# An antibody Fv against a Bacillales helix-turn-helix domain

A tyrosine on one of its helices is the landmark of this site on a helix-turn-helix domain-containing protein from Bacillales. The binder is an antibody Fv. Every structure here is computed, and every verdict on binding comes from a prediction of the interface, not from measurement.

Target sequence: MEYTNIQKIEDVILKTLNSALNNGLVKEWLSLSEAAKYIGVSYNTFIKFRHMGLKVCEIDGIKRVSRKEIDSFLESHSF

Starting Fv: VH: EVKLVESGGGLVQPGGSLRLSCATSGFTFKDYLMAWVRQPPGKALEWLAFIDDESGEITTDYSASVKGRFTISRDNSQSILYLQMNTLRAEDSATYYCARTDPYIFVPDYWGQGTLVTVSA VL: QVLMTQTPLSLPVSLGDQASISCRSSQSLSLLRGFIDLEWYLQKPGQSPKLLIYKVSDRASGVPDRFSGSGSGTDFTLKISRVEAEDLGVYYCFQDLSPDPTFGGGTKLEIK

Numbering is sequential along each chain. Binder residues carry the prefix VH or VL, and unprefixed residues belong to the target.

In the starting model, CDR-H2 gathers around that tyrosine, Y43, while CDR-H3 lies against I47, K48 and H51. CDR-L3 hydrogen-bonds to S42, N44 and T45, and CDR-L1 covers a largely hydrophobic surface around F49. This design is the first running best.

## The K48 helix and the target's C-terminus

If the binder is changed by VL R33P and VL D37N, it is predicted to bind much less strongly. No reliable pose emerges. VL R33 makes a main-chain hydrogen bond with H77, and VL D37 forms a salt bridge with K48. Proline lacks an amide hydrogen and asparagine lacks a charge, so either change could remove an anchor.

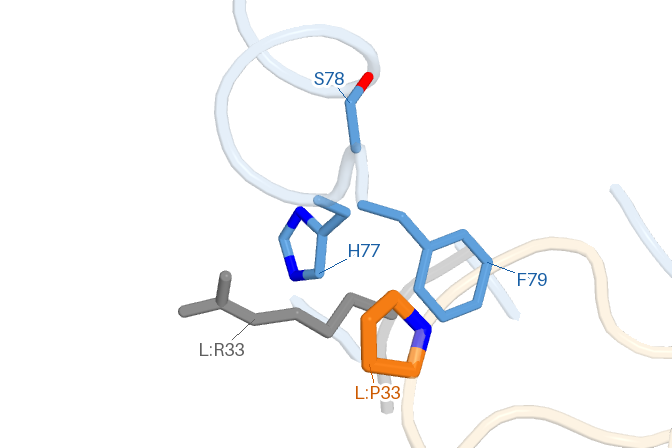
VL R33P, laid onto the earlier pose near H77, S78 and F79, with the old side chain gray, the new one orange and target residues blue. Each close-up shows one of several predicted models, with close polar atoms joined by dashes; the discussion ignores those that don't recur across predictions.

The predicted bottom line on VH I58P with VH F106V is improved binding, and this mutant becomes the running best. VH 58 makes no lasting contact in either form. Valine at VH 106 gives up phenylalanine's contact with H51 and backbone hydrogen bond to N44, but nestles against N44, I47 and K48. VH P103 gains a backbone hydrogen bond to H51, while VH L33 leaves Y43 and VH E54 loses its salt bridge with R50. The smaller side chain may let CDR-H3 settle better, though the proline could also contribute.

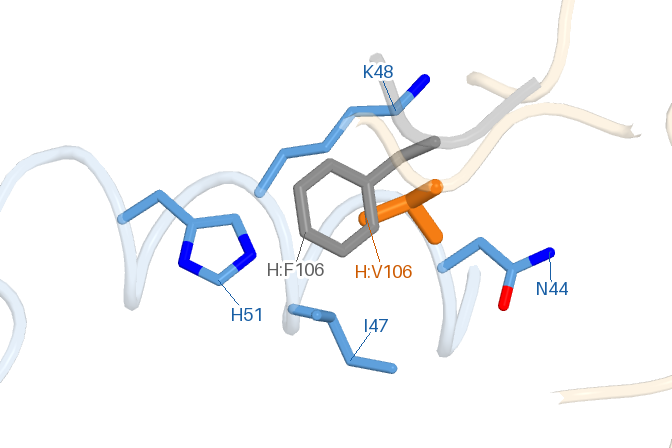
VH F106V beside N44, I47, K48 and H51.

## The rim of the site

In the modelled complex, the VH V107L and VL S98H mutant is affinity-neutral, so the running best stands. VH V107 only grazes K48, and VL S98 skims G40, V41 and S42. Neither replacement holds a steady contact, which suggests that these light touches contribute little.

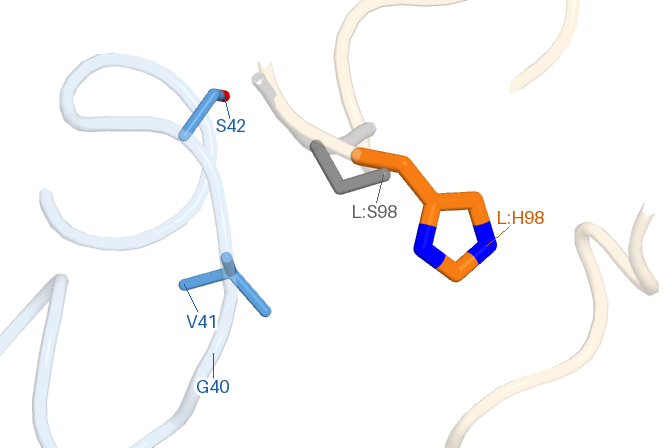
VL S98H near G40, V41 and S42.

The binder with VH E54D and VL R33K is expected to bind about as avidly as the running best, and is not kept. The shorter aspartate loses the salt bridge to K63. Lysine drops the hydrogen bonds that arginine makes in the running best to the backbone of S76 and S78, but retains the main-chain bond with H77 and still rests against H77 and F79. The lost polar contacts appear dispensable.

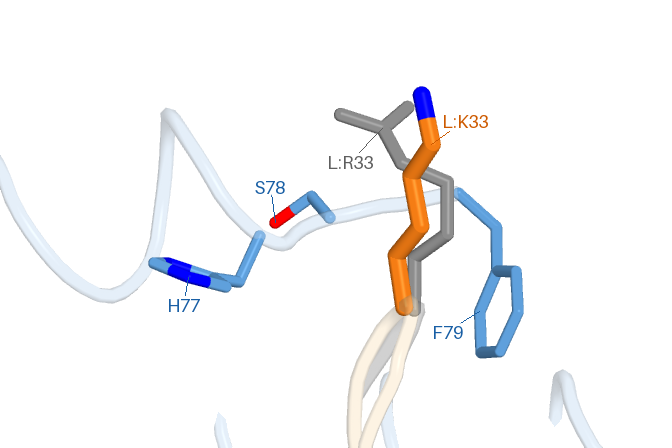
VL R33K near H77, S78 and F79, with the old binder laid onto the new pose.

## H51 and the S42–T45 segment

VH Y104N with VL G34I is predicted to give a poorer binder than the running best, and is set aside. The backbone hydrogen bond from VH 104 to H51 fades to a glancing contact. Isoleucine at VL 34 merely brushes M52 and H77, and neighbouring VL R33 no longer leans on H77. Small gains at K63 and T45 do not appear to compensate for disturbing these loops.

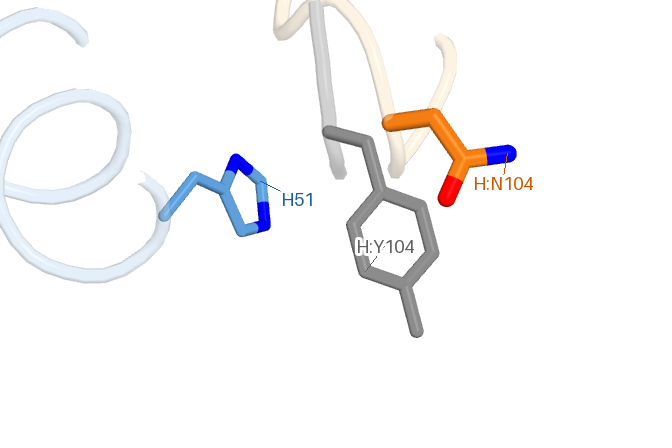
VH Y104N beside H51, with the old binder laid onto the new pose.

If the binder carries VH Y104E, VH V106A and VL R33K, it is expected to bind less strongly, so the mutant is dropped. Glutamate preserves the backbone bond to H51, and lysine behaves as before. Alanine still meets I47 and K48 but no longer N44, and VH E54 loses its salt bridge with K63. An underfilled VH 106 site or the missing tyrosine ring could account for the decline.

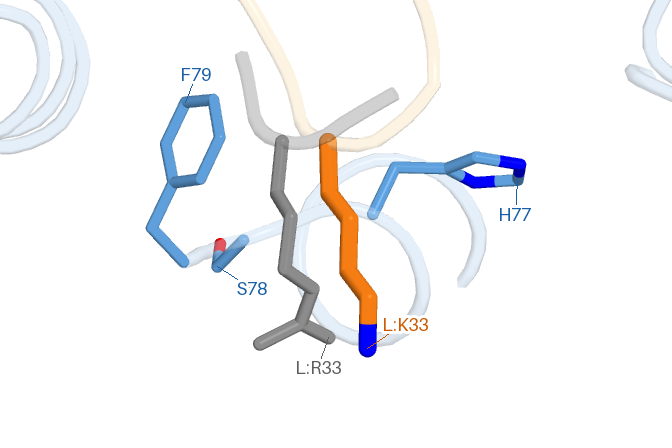
VL R33K beside H77, S78 and F79, with the old binder superposed on the new pose.

For VL D96F with VL L97S, the computed bottom line is far poorer binding. The mutant cannot be placed with confidence and is discarded. VL D96 hydrogen-bonds to S42 and N44 through its side chain, and to S42 and T45 through backbone contacts, while VL L97 pairs main chains with S42. A phenyl ring cannot replace a carboxylate in this polar network, although the serine may share the blame.

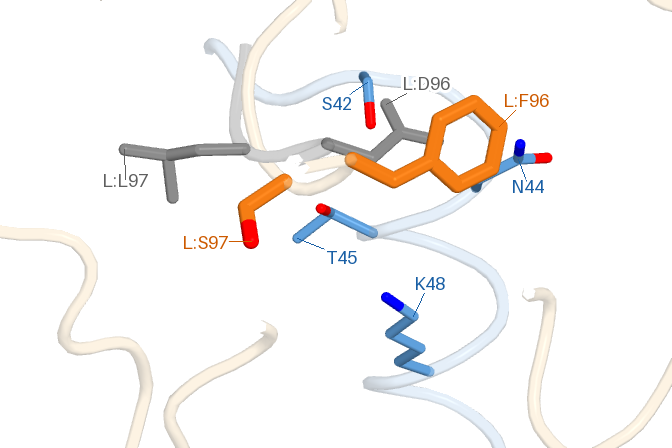
VL D96F and VL L97S, laid onto the earlier pose near S42, N44, T45 and K48.

In the predicted complex, VH Y104G with VH V106F sharply reduces affinity, leaving the running best in place. Phenylalanine recovers its original contacts, but both VH 103 and VH 104 lose their backbone bonds to H51, and VL D96 loses a bond to S42. Flexible glycine and the bulky ring may together unseat CDR-H3, outweighing new contacts such as a hydrogen bond from VH T59 to Y43.

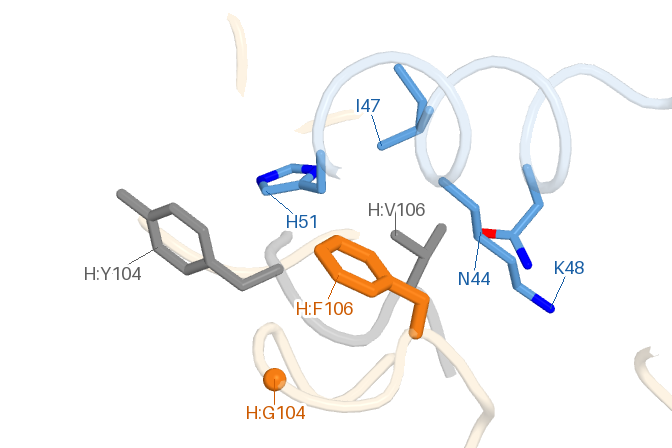
VH V106F and VH Y104G with N44, I47, K48 and H51.

## The surface around F49 and K48

The binder with VH G56K, VL L31F and VL R33K is predicted to bind more avidly than the running best, and takes its place. Leucine at VL 31 only just reaches V41, F49 and F79, whereas phenylalanine sits firmly against I39, V41 and F49. VH 56 stays clear of the target, and VL K33 keeps its hold on H77 and F79. Fuller coverage of the hydrophobic patch is the likeliest explanation, though no mutant isolates it.

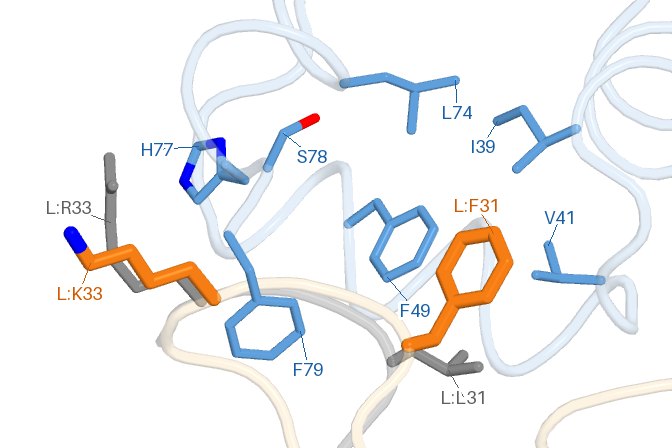
VL R33K and VL L31F with I39, V41, F49, L74, H77, S78 and F79.

VL F35V with VL D96H is expected to make a far poorer binder than the running best, and is not retained. The model finds no dependable pose. VL F35 spans T45, K48, F49 and M52, a surface probably too broad for valine. Histidine at VL 96 brings a ring in place of the compact carboxylate that engages S42 and N44. Either loss could be decisive.

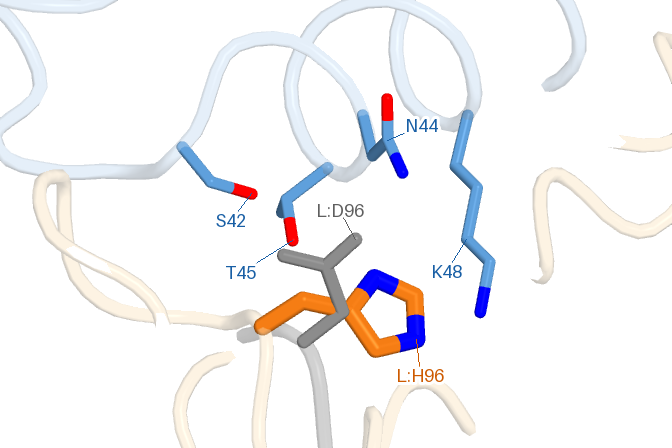
VL D96H near S42, N44, T45 and K48.

With VH V107L and VL G34Y, the binder is predicted to bind less strongly, and the running best holds. VH 107 grazes K48 in both forms. Tyrosine at VL 34 loses glycine's faint contact with M52, and VL D37 sits less closely against K48. Because VH V107L appeared earlier in a neutral mutant, suspicion falls on replacing the glycine, which may help shape CDR-L1.

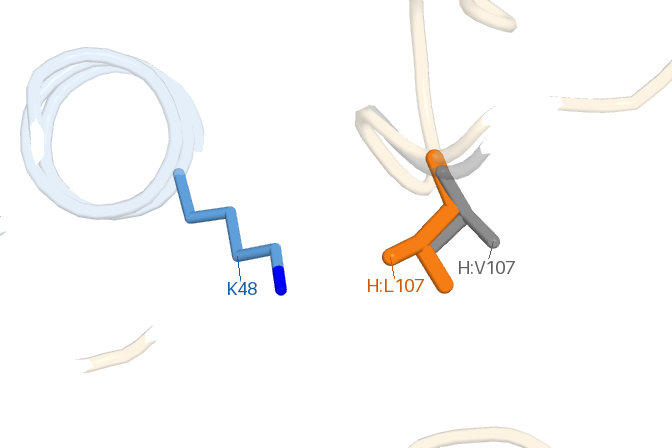
VH V107L beside K48.

The modelled bottom line on VH I105Y with VH V106Y is much poorer binding, and neither is carried forward. VH 105 remains marginal to K48. Tyrosine at VH 106 contacts I47, K48 and H51 and hydrogen-bonds to H51, but gives up N44. The contacts alone do not explain so large a drop, though an aromatic ring may suit this spot less well than valine.

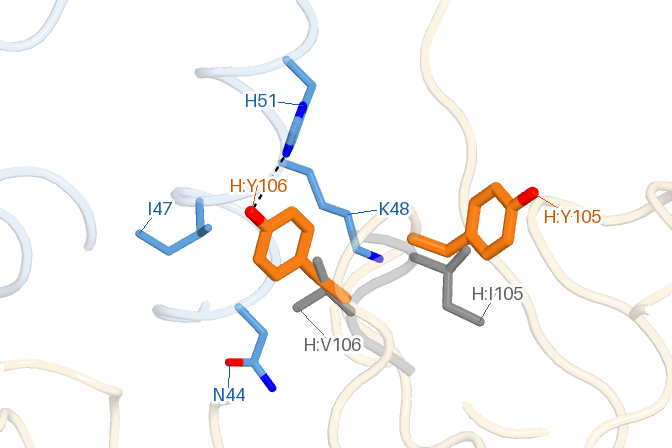
VH V106Y and VH I105Y with N44, I47, K48 and H51.

## Y43 and its neighbours

In the computed complex, VH F50Y with VH D52A is affinity-neutral and is not adopted. Both positions still press against Y43, although alanine cannot make the aspartate's hydrogen bond. VH L33 returns to Y43, VH T59 reaches S33, and VH E54 loses its salt bridge with K63. Enclosing the tyrosine ring may matter more than hydrogen-bonding to it.

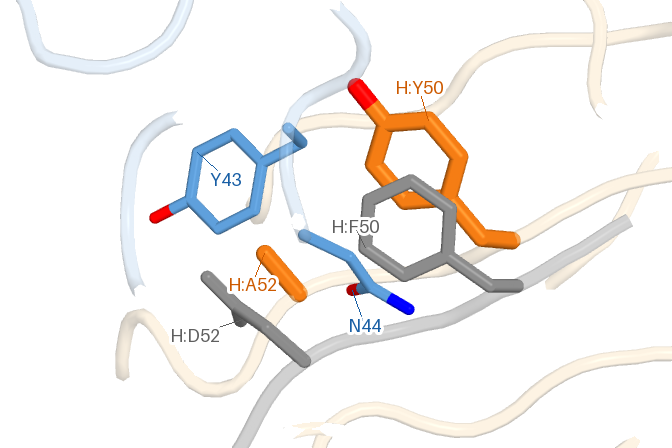
VH F50Y and VH D52A with Y43 and N44.

The binder with VL F31A and VL D96R is expected to bind far less avidly than the running best, which remains unchanged. No trustworthy pose results. Alanine removes the ring that covers I39, V41 and F49, while arginine puts a long, positive side chain into the S42–T45 network, near K48. Both are plausible causes.

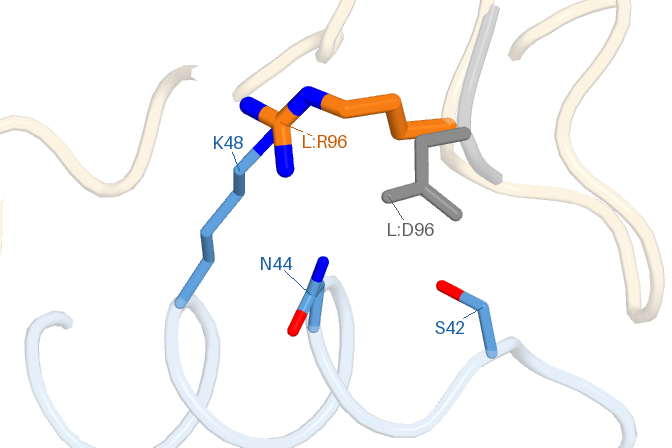
VL D96R, laid onto the earlier pose near S42, N44 and K48.

VH V106T with VL L97S is predicted to yield a much poorer binder than the running best, and is dropped. Threonine keeps valine's contacts, and serine keeps the main-chain bond with S42. Farther away, VL L32 leaves F73 and L74 and VL K33 loses its main-chain bond with H77, while CDR-H2 gains salt bridges to R50 and D60. The two more polar side chains may shift the Fv and loosen CDR-L1.

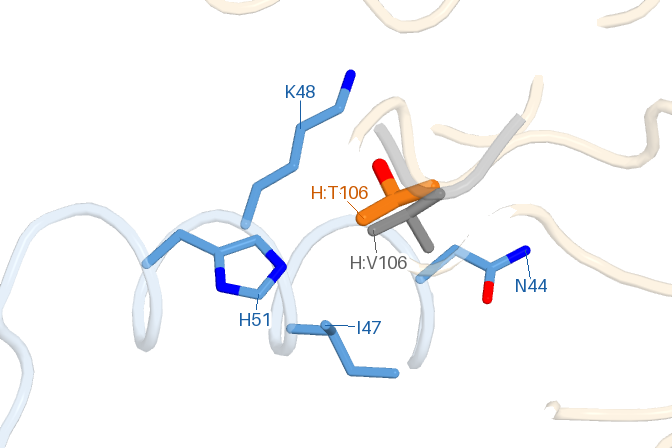
VH V106T among N44, I47, K48 and H51.

If the binder is changed by VH F50M and VL S98R, it is predicted to bind more strongly, and this mutant becomes the running best. Methionine lies against Y43 as phenylalanine does, arginine only skims G40 and S42, and VL P99 loses contact with S42. These contacts do not explain the gain, although a flexible methionine might mould better to the tyrosine.

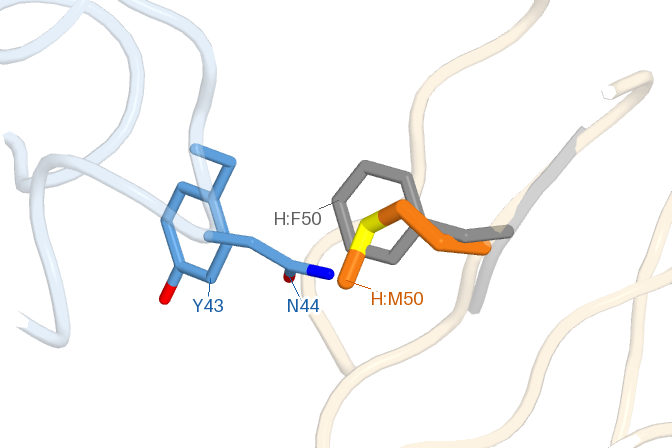
VH F50M beside Y43 and N44.

## The whole interface

The best design overall carries VH F50M, G56K, I58P and F106V, together with VL L31F, R33K and S98R. It has a confidently modelled interface and is predicted to bind far better than the starting Fv.

Final Fv: VH: EVKLVESGGGLVQPGGSLRLSCATSGFTFKDYLMAWVRQPPGKALEWLAMIDDESKEPTTDYSASVKGRFTISRDNSQSILYLQMNTLRAEDSATYYCARTDPYIVVPDYWGQGTLVTVSA VL: QVLMTQTPLSLPVSLGDQASISCRSSQSLSFLKGFIDLEWYLQKPGQSPKLLIYKVSDRASGVPDRFSGSGSGTDFTLKISRVEAEDLGVYYCFQDLRPDPTFGGGTKLEIK

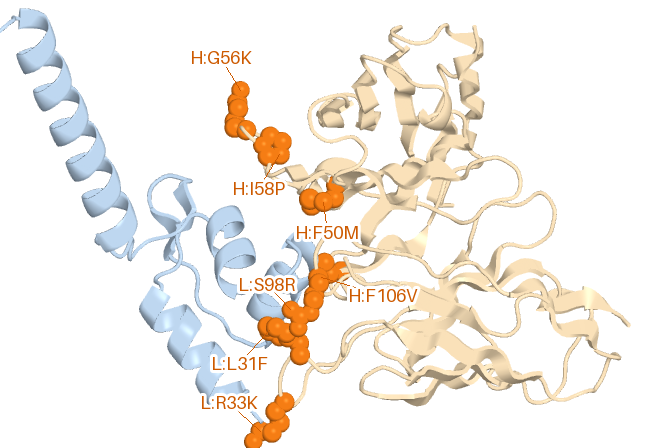
The final complex, with the target pale blue, the binder pale orange and side chains that differ from the start shown as orange spheres.

Since the changes always come in combination, preferences at single positions are inferences. The predictions favor a hydrophobic CDR-L1, with phenylalanine at VL 31 over I39, V41 and F49, leucine at VL 32 against F49, F73, L74 and H77, and phenylalanine at VL 35 across T45, K48, F49 and M52. Lysine or arginine at VL 33 preserves the main-chain bond with H77. Aspartate at VL 37 pairs with K48, and aspartate at VL 96, followed by leucine, suits the polar S42–T45 segment.

In VH, the predictions favor a compact, nonpolar valine at 106 against N44, I47 and K48, tyrosine at 104, and backbone hydrogen bonding to H51. Y43 accepts varied close neighbours, with methionine at VH 50 in the best design, and the salt bridge to K63 appears optional.

The changes to avoid, on the evidence of mutants predicted to bind worse, are replacing VL D96, VL L97 or VH Y104, shrinking the phenylalanines at VL 31 and VL 35, enlarging VL G34, combining proline at VL 33 with a neutral VL 37, and making VH 106 aromatic, polar or smaller than valine.